Mutating a nanobody against a retrotransposon gag domain

The starting design is a 118-residue nanobody resting against a mostly helical surface of a retrotransposon gag domain-containing protein from Acereae. Every structure and outcome here is computed, and none is measured.

Target sequence: MQTEVPEFQGSLQLEEFLEWVGIVEKILEFKKVPEREKVALVSTRLRGRAAAWWQQLKLTRNRSGKPKIFDWEKMKGKLHAEFLPHNFQRLMYQRLQNL

Starting nanobody: QVQLVESGGGLVQAGGSLRLSCAASGSEVPFDAVGWYRQAPGKERELVAAITFGDDFTYYADSVKGRFTISRDNAKNTVYLQMNSLKPEDTAVYYCAALQLKTNAVYWGQGTQVTVSS

This is the structural model for those sequences.
């Protein structure tokens, strides 16, 4: 098993993003990372477009007076909103129905 | 080596409840969705409930809405199907299937029998 949180460059390929999130979650659980440290740890693994996006998100939130993101479920929600296609649910339903 | 194992089936009287489990092991690539399917004798297999892991969206067949609930426990690599208010027409072999988008792979469990008596 990989033991370091893998890097994410900001690929728009659905499969790459979902694999990355799944691996991140397994590693956070395996290493028993405290909740308060998860976002900071994962943020150090963002590169390229993903890093630029995350930095801009933090700046925009700060400028709007919104609280910092400290929990993984919130960070994951922001990642999903940016990197999952809008038709994700329809695509998955079609795949499941055709099994 | 990927394995899915269903459990929790059995014989139950109409109106009763069962909880099915689909436990996964042996995969380094994360699953992206799990579906529960059922097949009664002489019938085609049908999707009963599903959950997508990316956004935790759930789907239910109309015949089970309000009675069945799908959920997952990521720490245990397990997906559950809580079946309440069971009817004789729910009698079938229930299968779980897991989908990996990256590999385009689908994995099936062996099935667990659910029998609802009147």
């Amino acid at each position: 098993m990989q033991t370091e949180v893998p890097e994410f460059q900001g690929s728009l390929q659905l499969e790459e993003f979902l694999e990355w999130v799944g691996i991140v979650e397994k590693i956070l659980e395996f290493k028993k990372v405290p909740e308060r440290e998860k976002v900071a740890l994962v943020s150090t693994r963002l590169r390229g477009r993903a890093a630029a996006w995350w930095q801009q998100l933090k700046l925009t939130r700060n400028r709007s007076g919104k609280p910092k993101i400290f929990d993984w479920e919130k960070m994951k929600g922001k990642l999903h909103a940016e990197f999952l296609p809008h038709n994700f649910q329809r695509l998955m339903y079609q795949r499941l129905q055709n099994l | 080596q990927v394995q899915l194992v269903e459990s929790g089936g059995g014989l139950v009287q109409a109106g009763g409840s069962l909880r099915l489990s689909c436990a996964a092991s042996g995969s380094e690539v994360p699953f992206d969705a799990v579906g529960w399917y059922r097949q009664a004798p002489g019938k085609e297999r049908e999707l009963v409930a599903a959950i997508t892991f990316g956004d935790d969206f759930t789907y239910y067949a109309d015949s089970v809405k309000g009675r069945f609930t799908i959920s997952r426990d990521n720490a245990k690599n397990t997906v559950y199907l809580q079946m309440n208010s069971l009817k004789p027409e729910d009698t079938a072999v229930y299968y779980c299937a897991a989908l990996q988008l990256k590999t385009n792979a689908v994995y099936w469990g062996q099935g667990t029998q659910v029998t609802v008596s009147s």

Numbering runs sequentially along each chain, without an antibody scheme. CDR1 lies against target Leu18, Glu19 and Ile23 and reaches Leu96. CDR2 meets target His80, Phe88, Met92 and Tyr93, while CDR3 touches target Glu15, Glu19 and Arg95. The framework also takes part, with its Tyr37, Arg45, Leu47 and Trp108 gathered around the target's end, from Leu96 to Leu99. Each variant mutates the working design, the best nanobody so far.

1. Q: Should we expect Ala33 to Gly, Phe57 to Tyr and Leu101 to Phe to boost binding? A: No, expect a steep decline. The original side chains touch target Leu96, Gln89 and the patch around Met92, respectively. The variant cannot be placed reliably, so contacts cannot tell us which mutation is responsible.

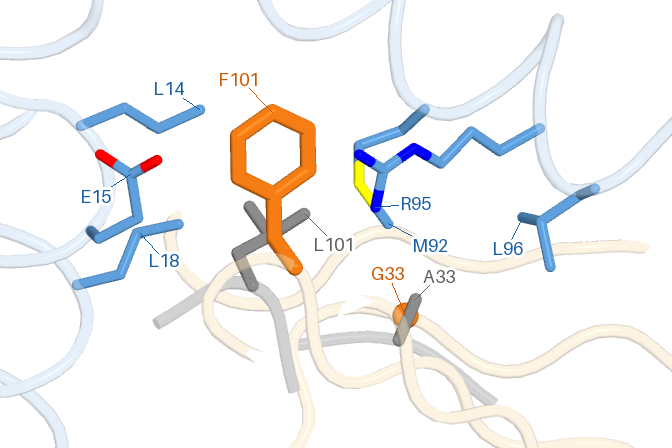
Leu101 to Phe and Ala33 to Gly, with old side chains gray, new ones orange, and target residues including Met92 and Leu96 blue. Dashes in these pictures mark polar contacts in a single prediction; the text follows the consensus of the predictions, so the two can differ.

2. Q: Which way does predicted affinity move with Gly35 to Leu, Tyr59 to Asp and Asn104 to Arg? A: Sharply downward. Beforehand, binder Gly35 grazes target Leu96, binder Tyr59 leans on target Tyr93, and binder Asn104 hydrogen-bonds to target Arg95. No dependable arrangement emerges afterward, and the effects cannot be separated.

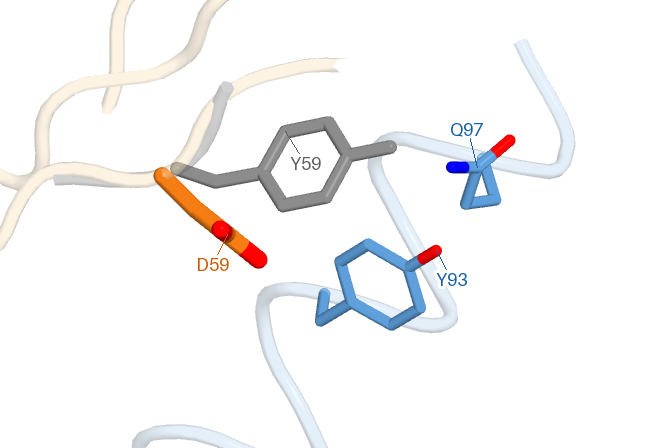
Tyr59 to Asp, overlaid on the earlier pose, near target Tyr93 and Gln97.

3. Q: What does Gly35 to Trp do to predicted affinity? A: It lowers it greatly. Glycine sits just within reach of target Leu96, and with tryptophan the binding position becomes uncertain. Both substitutions tried here are bulky, which suggests there is little room.

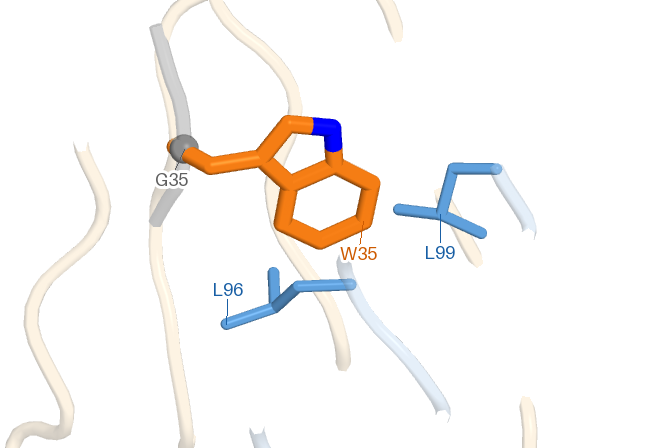
Gly35 to Trp, overlaid on the earlier pose, near target Leu96 and Leu99.

4. Q: Does Ala33 to Thr make a better or a worse binder? A: A worse one, by prediction. Alanine's methyl rests on target Leu96, whereas the threonine variant finds no convincing fit. A hydroxyl may be unwelcome against that greasy side chain.

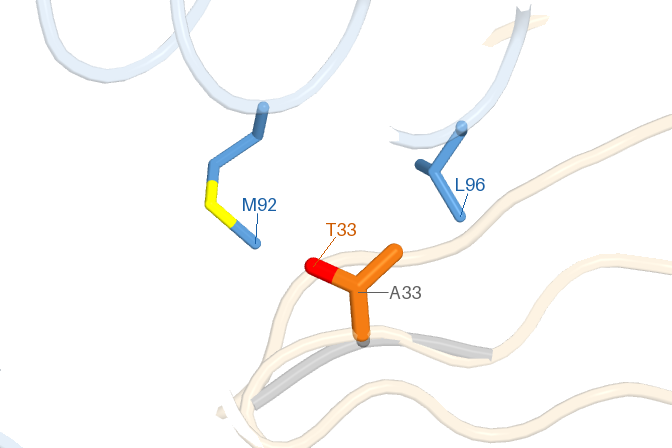
Ala33 to Thr, overlaid on the earlier pose, near target Met92 and Leu96.

5. Q: Do Pro30 to Arg, Ala33 to Val and Thr52 to Val help, hurt or do neither? A: They help predicted binding, and this becomes the working design. Binder Arg30 keeps target Glu19 but gives up Gly22 and Ile23. Binder Val33 stays on target Leu96, and binder Val52 keeps target Phe88 while exchanging Met92 for Leu18. Among other shifts, binder Ala50 reaches target Leu96, and binder Asp55 moves its hydrogen bond from target Gln89 to His80. The valines plausibly suit their nonpolar neighbours, though no mutation can be credited alone.

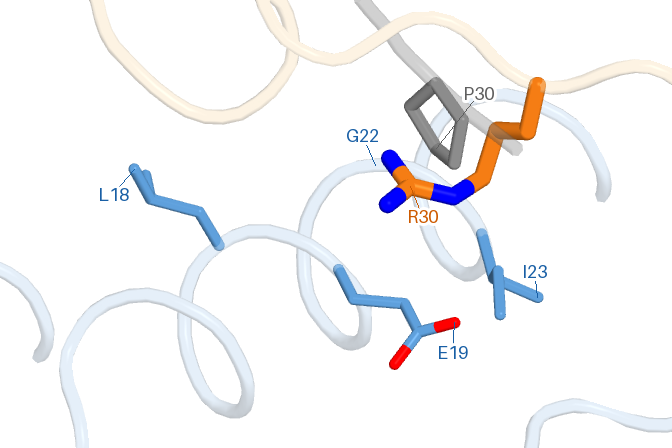
Pro30 to Arg beside target Glu19, Gly22 and Ile23.

6. Q: Should we expect Asp55 to Thr to strengthen binding? A: Yes, a boost is predicted, and the mutation joins the working design. Threonine still touches target His80 and Phe88, without aspartate's hydrogen bond. Binder Val52 gains target Met92 and binder Phe57 gains target Phe88, although salt bridges to target Glu25 and Lys76 disappear. An uncharged side chain probably sits more comfortably beside this hydrophobic patch.

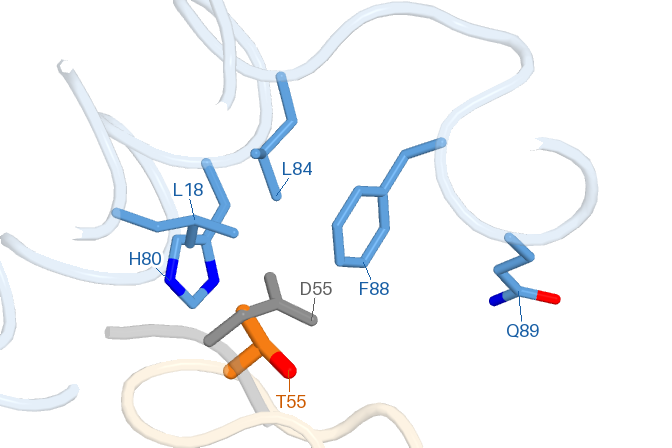
Asp55 to Thr beside target His80, Leu84 and Phe88.

7. Q: Where does modelled affinity go with Gly54 to Val, Leu99 to Val and Lys102 to Arg? A: Far downward. Binder Val54 keeps the backbone hydrogen bond to target His80 and adds contact with Leu18 and Val21. Binder Val99 nearly loses target Arg95, while binder Arg102 retains the salt bridge to target Glu19 but leaves Glu15. Binder Phe57 also slips off target Phe88 and Met92, so several causes are possible.

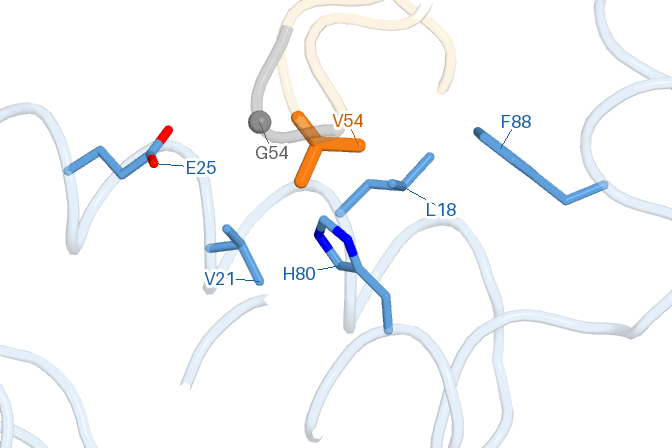
Gly54 to Val beside target Leu18, Val21 and His80.

8. Q: What does Gly54 to Val alone do to computed affinity? A: It lowers it greatly. Valine again meets target Leu18 and Val21, this time without the bond to His80, and binder Phe57 again leaves target Phe88 and Met92. Glycine's small size or flexible backbone may be what lets CDR2 settle.

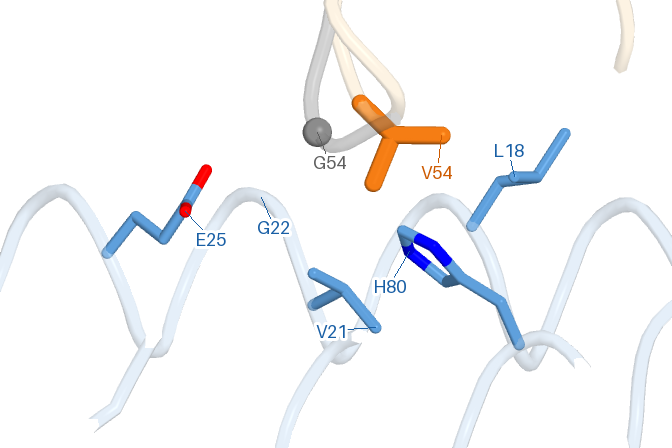
Gly54 to Val among target Leu18, Val21, Gly22 and His80.

9. Q: Is the binder better or worse with Leu99 to Val, Lys102 to Arg and Val106 to Gly? A: It is predicted to be worse. Binder residue 99 shifts from target Arg95 to the target's own Leu99, which binder residue 106 now only brushes. Binder Arg102 keeps the salt bridge to target Glu19 without lysine's close fit against Glu15 and Glu19. Looser CDR3 packing may explain the decline.

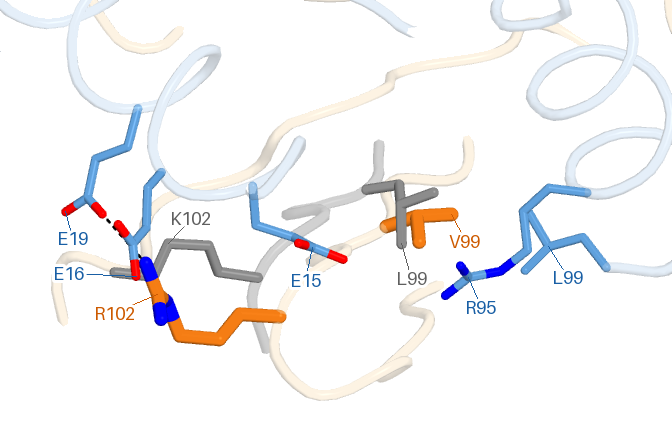
Lys102 to Arg and Leu99 to Val near target Glu15, Glu19, Arg95 and Leu99.

10. Q: Is Leu99 to Trp helpful, harmful or neutral? A: Harmful to predicted binding. Leucine touches target Arg95, and tryptophan extends to target Leu96 and Leu99 as well. However, binder Lys102 stops nestling against target Glu15 and Glu19, so the large ring may gain its contacts at the loop's expense.

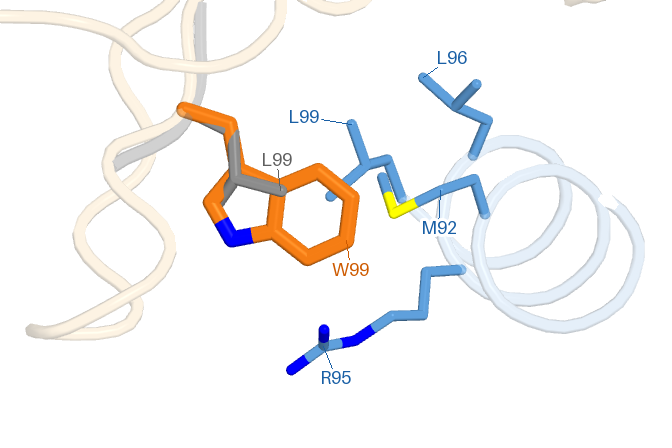
Leu99 to Trp beside target Arg95, Leu96 and Leu99.

11. Q: Should Ala50 to Trp, Phe57 to Ser and Leu101 to Asn boost binding? A: No, expect a large decline. The original residues together cover target Leu96, Phe88, Gln89, Met92 and Glu15, and the variant has no trustworthy placement. Crowding at binder position 50 and lost hydrophobic surface at the others are both plausible causes.

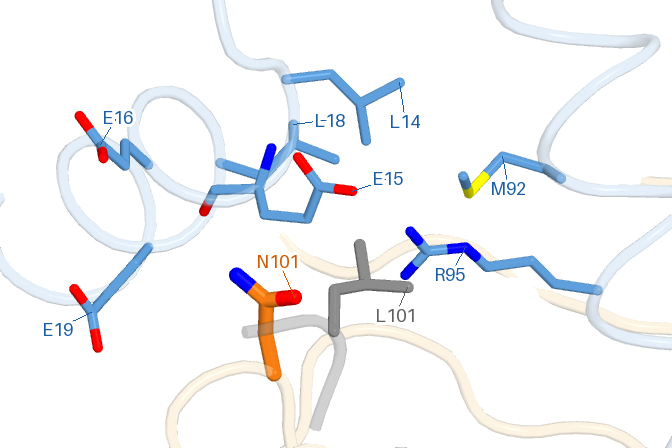
Leu101 to Asn, overlaid on the earlier pose, near target Glu15 and Met92.

12. Q: In which direction do Arg30 to Lys, Asp32 to Glu and Tyr59 to Asn move predicted affinity? A: Downward. Binder Lys30 gains a salt bridge to target Glu19 but leaves Ile23, binder Glu32 closes on target Leu18, and binder Asn59 still meets target Tyr93. Binder Ala50 loses target Leu96, however, and binder Thr55 and Phe57 lose target Phe88. These nonpolar losses may outweigh the gains.

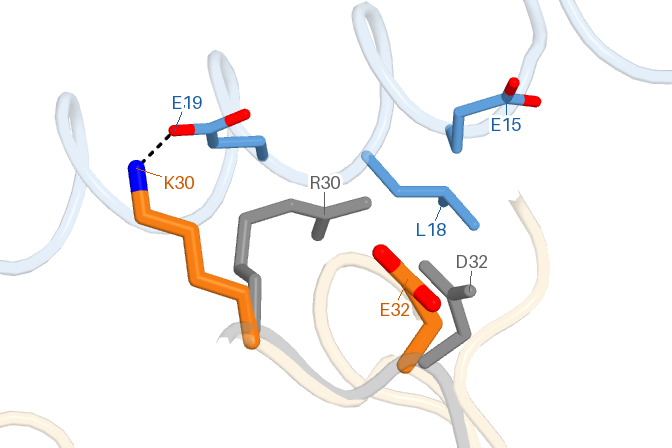
Arg30 to Lys and Asp32 to Glu near target Leu18 and Glu19, with the old binder overlaid on the new pose.

13. Q: What do Phe53 to Leu, Thr55 to Glu and Asp56 to Glu do to expected affinity? A: They lower it greatly. Binder positions 53 and 56 lose their faint contacts with target Leu18 and His80. Binder Glu55 hydrogen-bonds to target His80, but both it and binder Phe57 lose target Phe88. This fits a preference for an uncharged residue 55, without proving it.

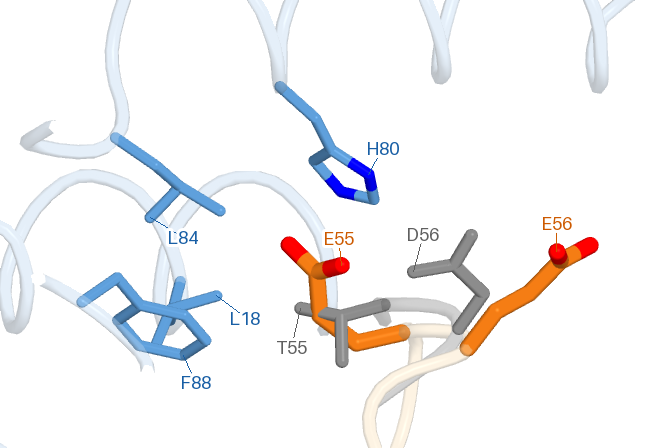
Thr55 to Glu and Asp56 to Glu near target His80 and Phe88.

14. Q: Does Val106 to Ala give a better or a worse binder? A: Neither; predicted binding stays comparable, and the working design keeps valine. Alanine only skims target Leu99, where valine sits snugly, so this contact seems to contribute little.

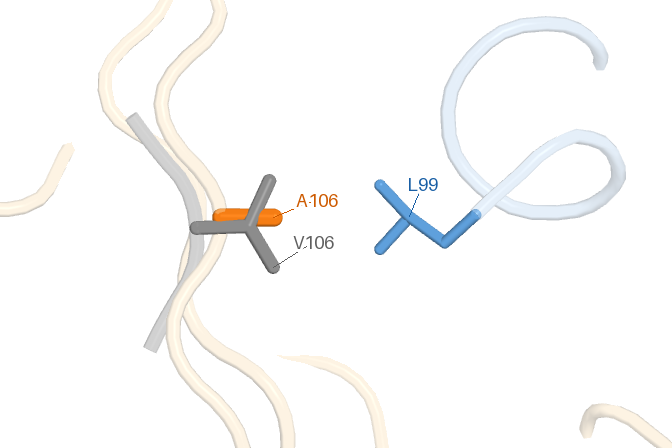
Val106 to Ala beside target Leu99.

15. Q: Does Leu99 to Gly help, hurt or make no difference? A: It hurts predicted binding badly. Contact with target Arg95 vanishes, binder Arg45 loses its hydrogen bond to the backbone of target Leu99, and binder Lys102 loosens against target Glu19. The leucine may therefore brace more of the interface than it touches.

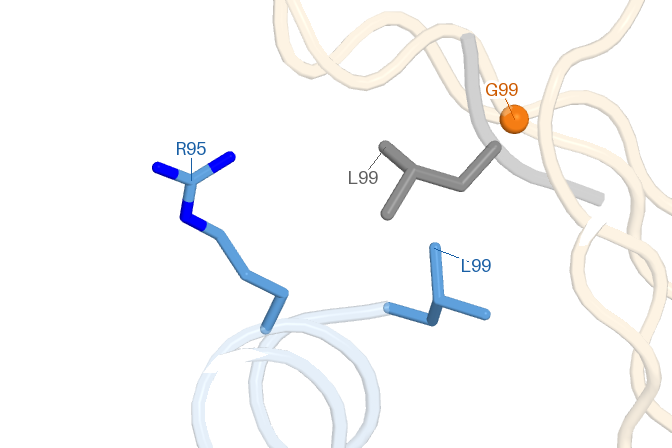
Leu99 to Gly beside target Arg95 and Leu99.

16. Q: Can we expect a boost from Arg30 to Ser, Gly54 to Tyr and Leu101 to Phe? A: No, expect much weaker binding. Binder Ser30 gives up target Glu19 and Ile23. Binder Tyr54 keeps the bond to target His80 and meets Val21, Gly22 and Glu25, while binder Phe101 adds target Leu18 and Arg95. These added contacts do not explain the fall, though replacing Gly54 is again a suspect.

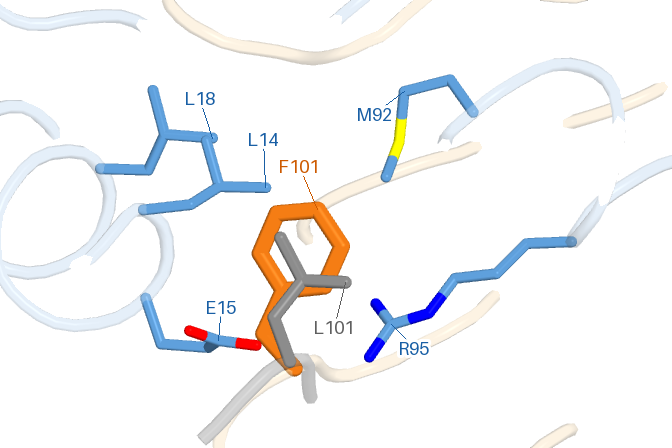
Leu101 to Phe among target Glu15, Leu18, Met92 and Arg95.

17. Q: Which way does predicted affinity move with Tyr59 to Phe? A: It stays about level, and the working design keeps tyrosine. Either ring lies against target Tyr93, suggesting that the hydroxyl adds little.

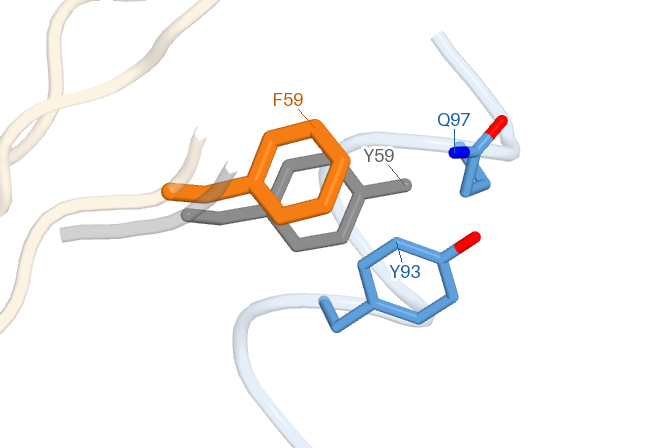
Tyr59 to Phe beside target Tyr93 and Gln97.

The best design overall is variant 6, carrying Pro30 to Arg, Ala33 to Val, Thr52 to Val and Asp55 to Thr. It is predicted to bind far better than the start, with moderate confidence in the modelled interface.

Final nanobody: QVQLVESGGGLVQAGGSLRLSCAASGSEVRFDVVGWYRQAPGKERELVAAIVFGTDFTYYADSVKGRFTISRDNAKNTVYLQMNSLKPEDTAVYYCAALQLKTNAVYWGQGTQVTVSS

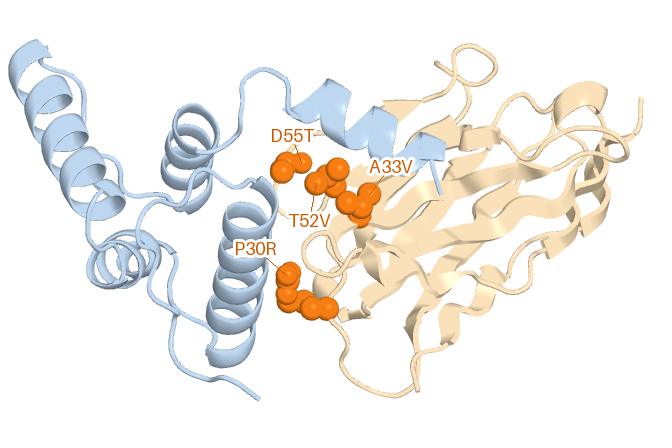
The final complex, with the target pale blue, the binder pale orange and side chains that differ from the start as orange spheres.

What does this target want from a binder? The predictions favor closely fitted, largely nonpolar cover over target Phe88, Met92 and Leu96, supplied by binder Val33, Ala50, Val52, Phe57, Leu101 and an uncharged Thr55. They also favor glycine at binder position 54, beside target His80, and leucine at binder position 99, against target Arg95. Around this core, binder Arg30 and Lys102 meet target Glu19, and framework Tyr37 and Arg45 hydrogen-bond to the target's backbone, although none of these is tested alone. Binder position 59 accepts tyrosine or phenylalanine, and 106 tolerates alanine.

In the binder, the predictions argue against bulk at 35 or 54, threonine at 33, negative charge at 55, and shrinking or enlarging Leu99. Extra contacts repeatedly fail to pay when existing packing loosens elsewhere.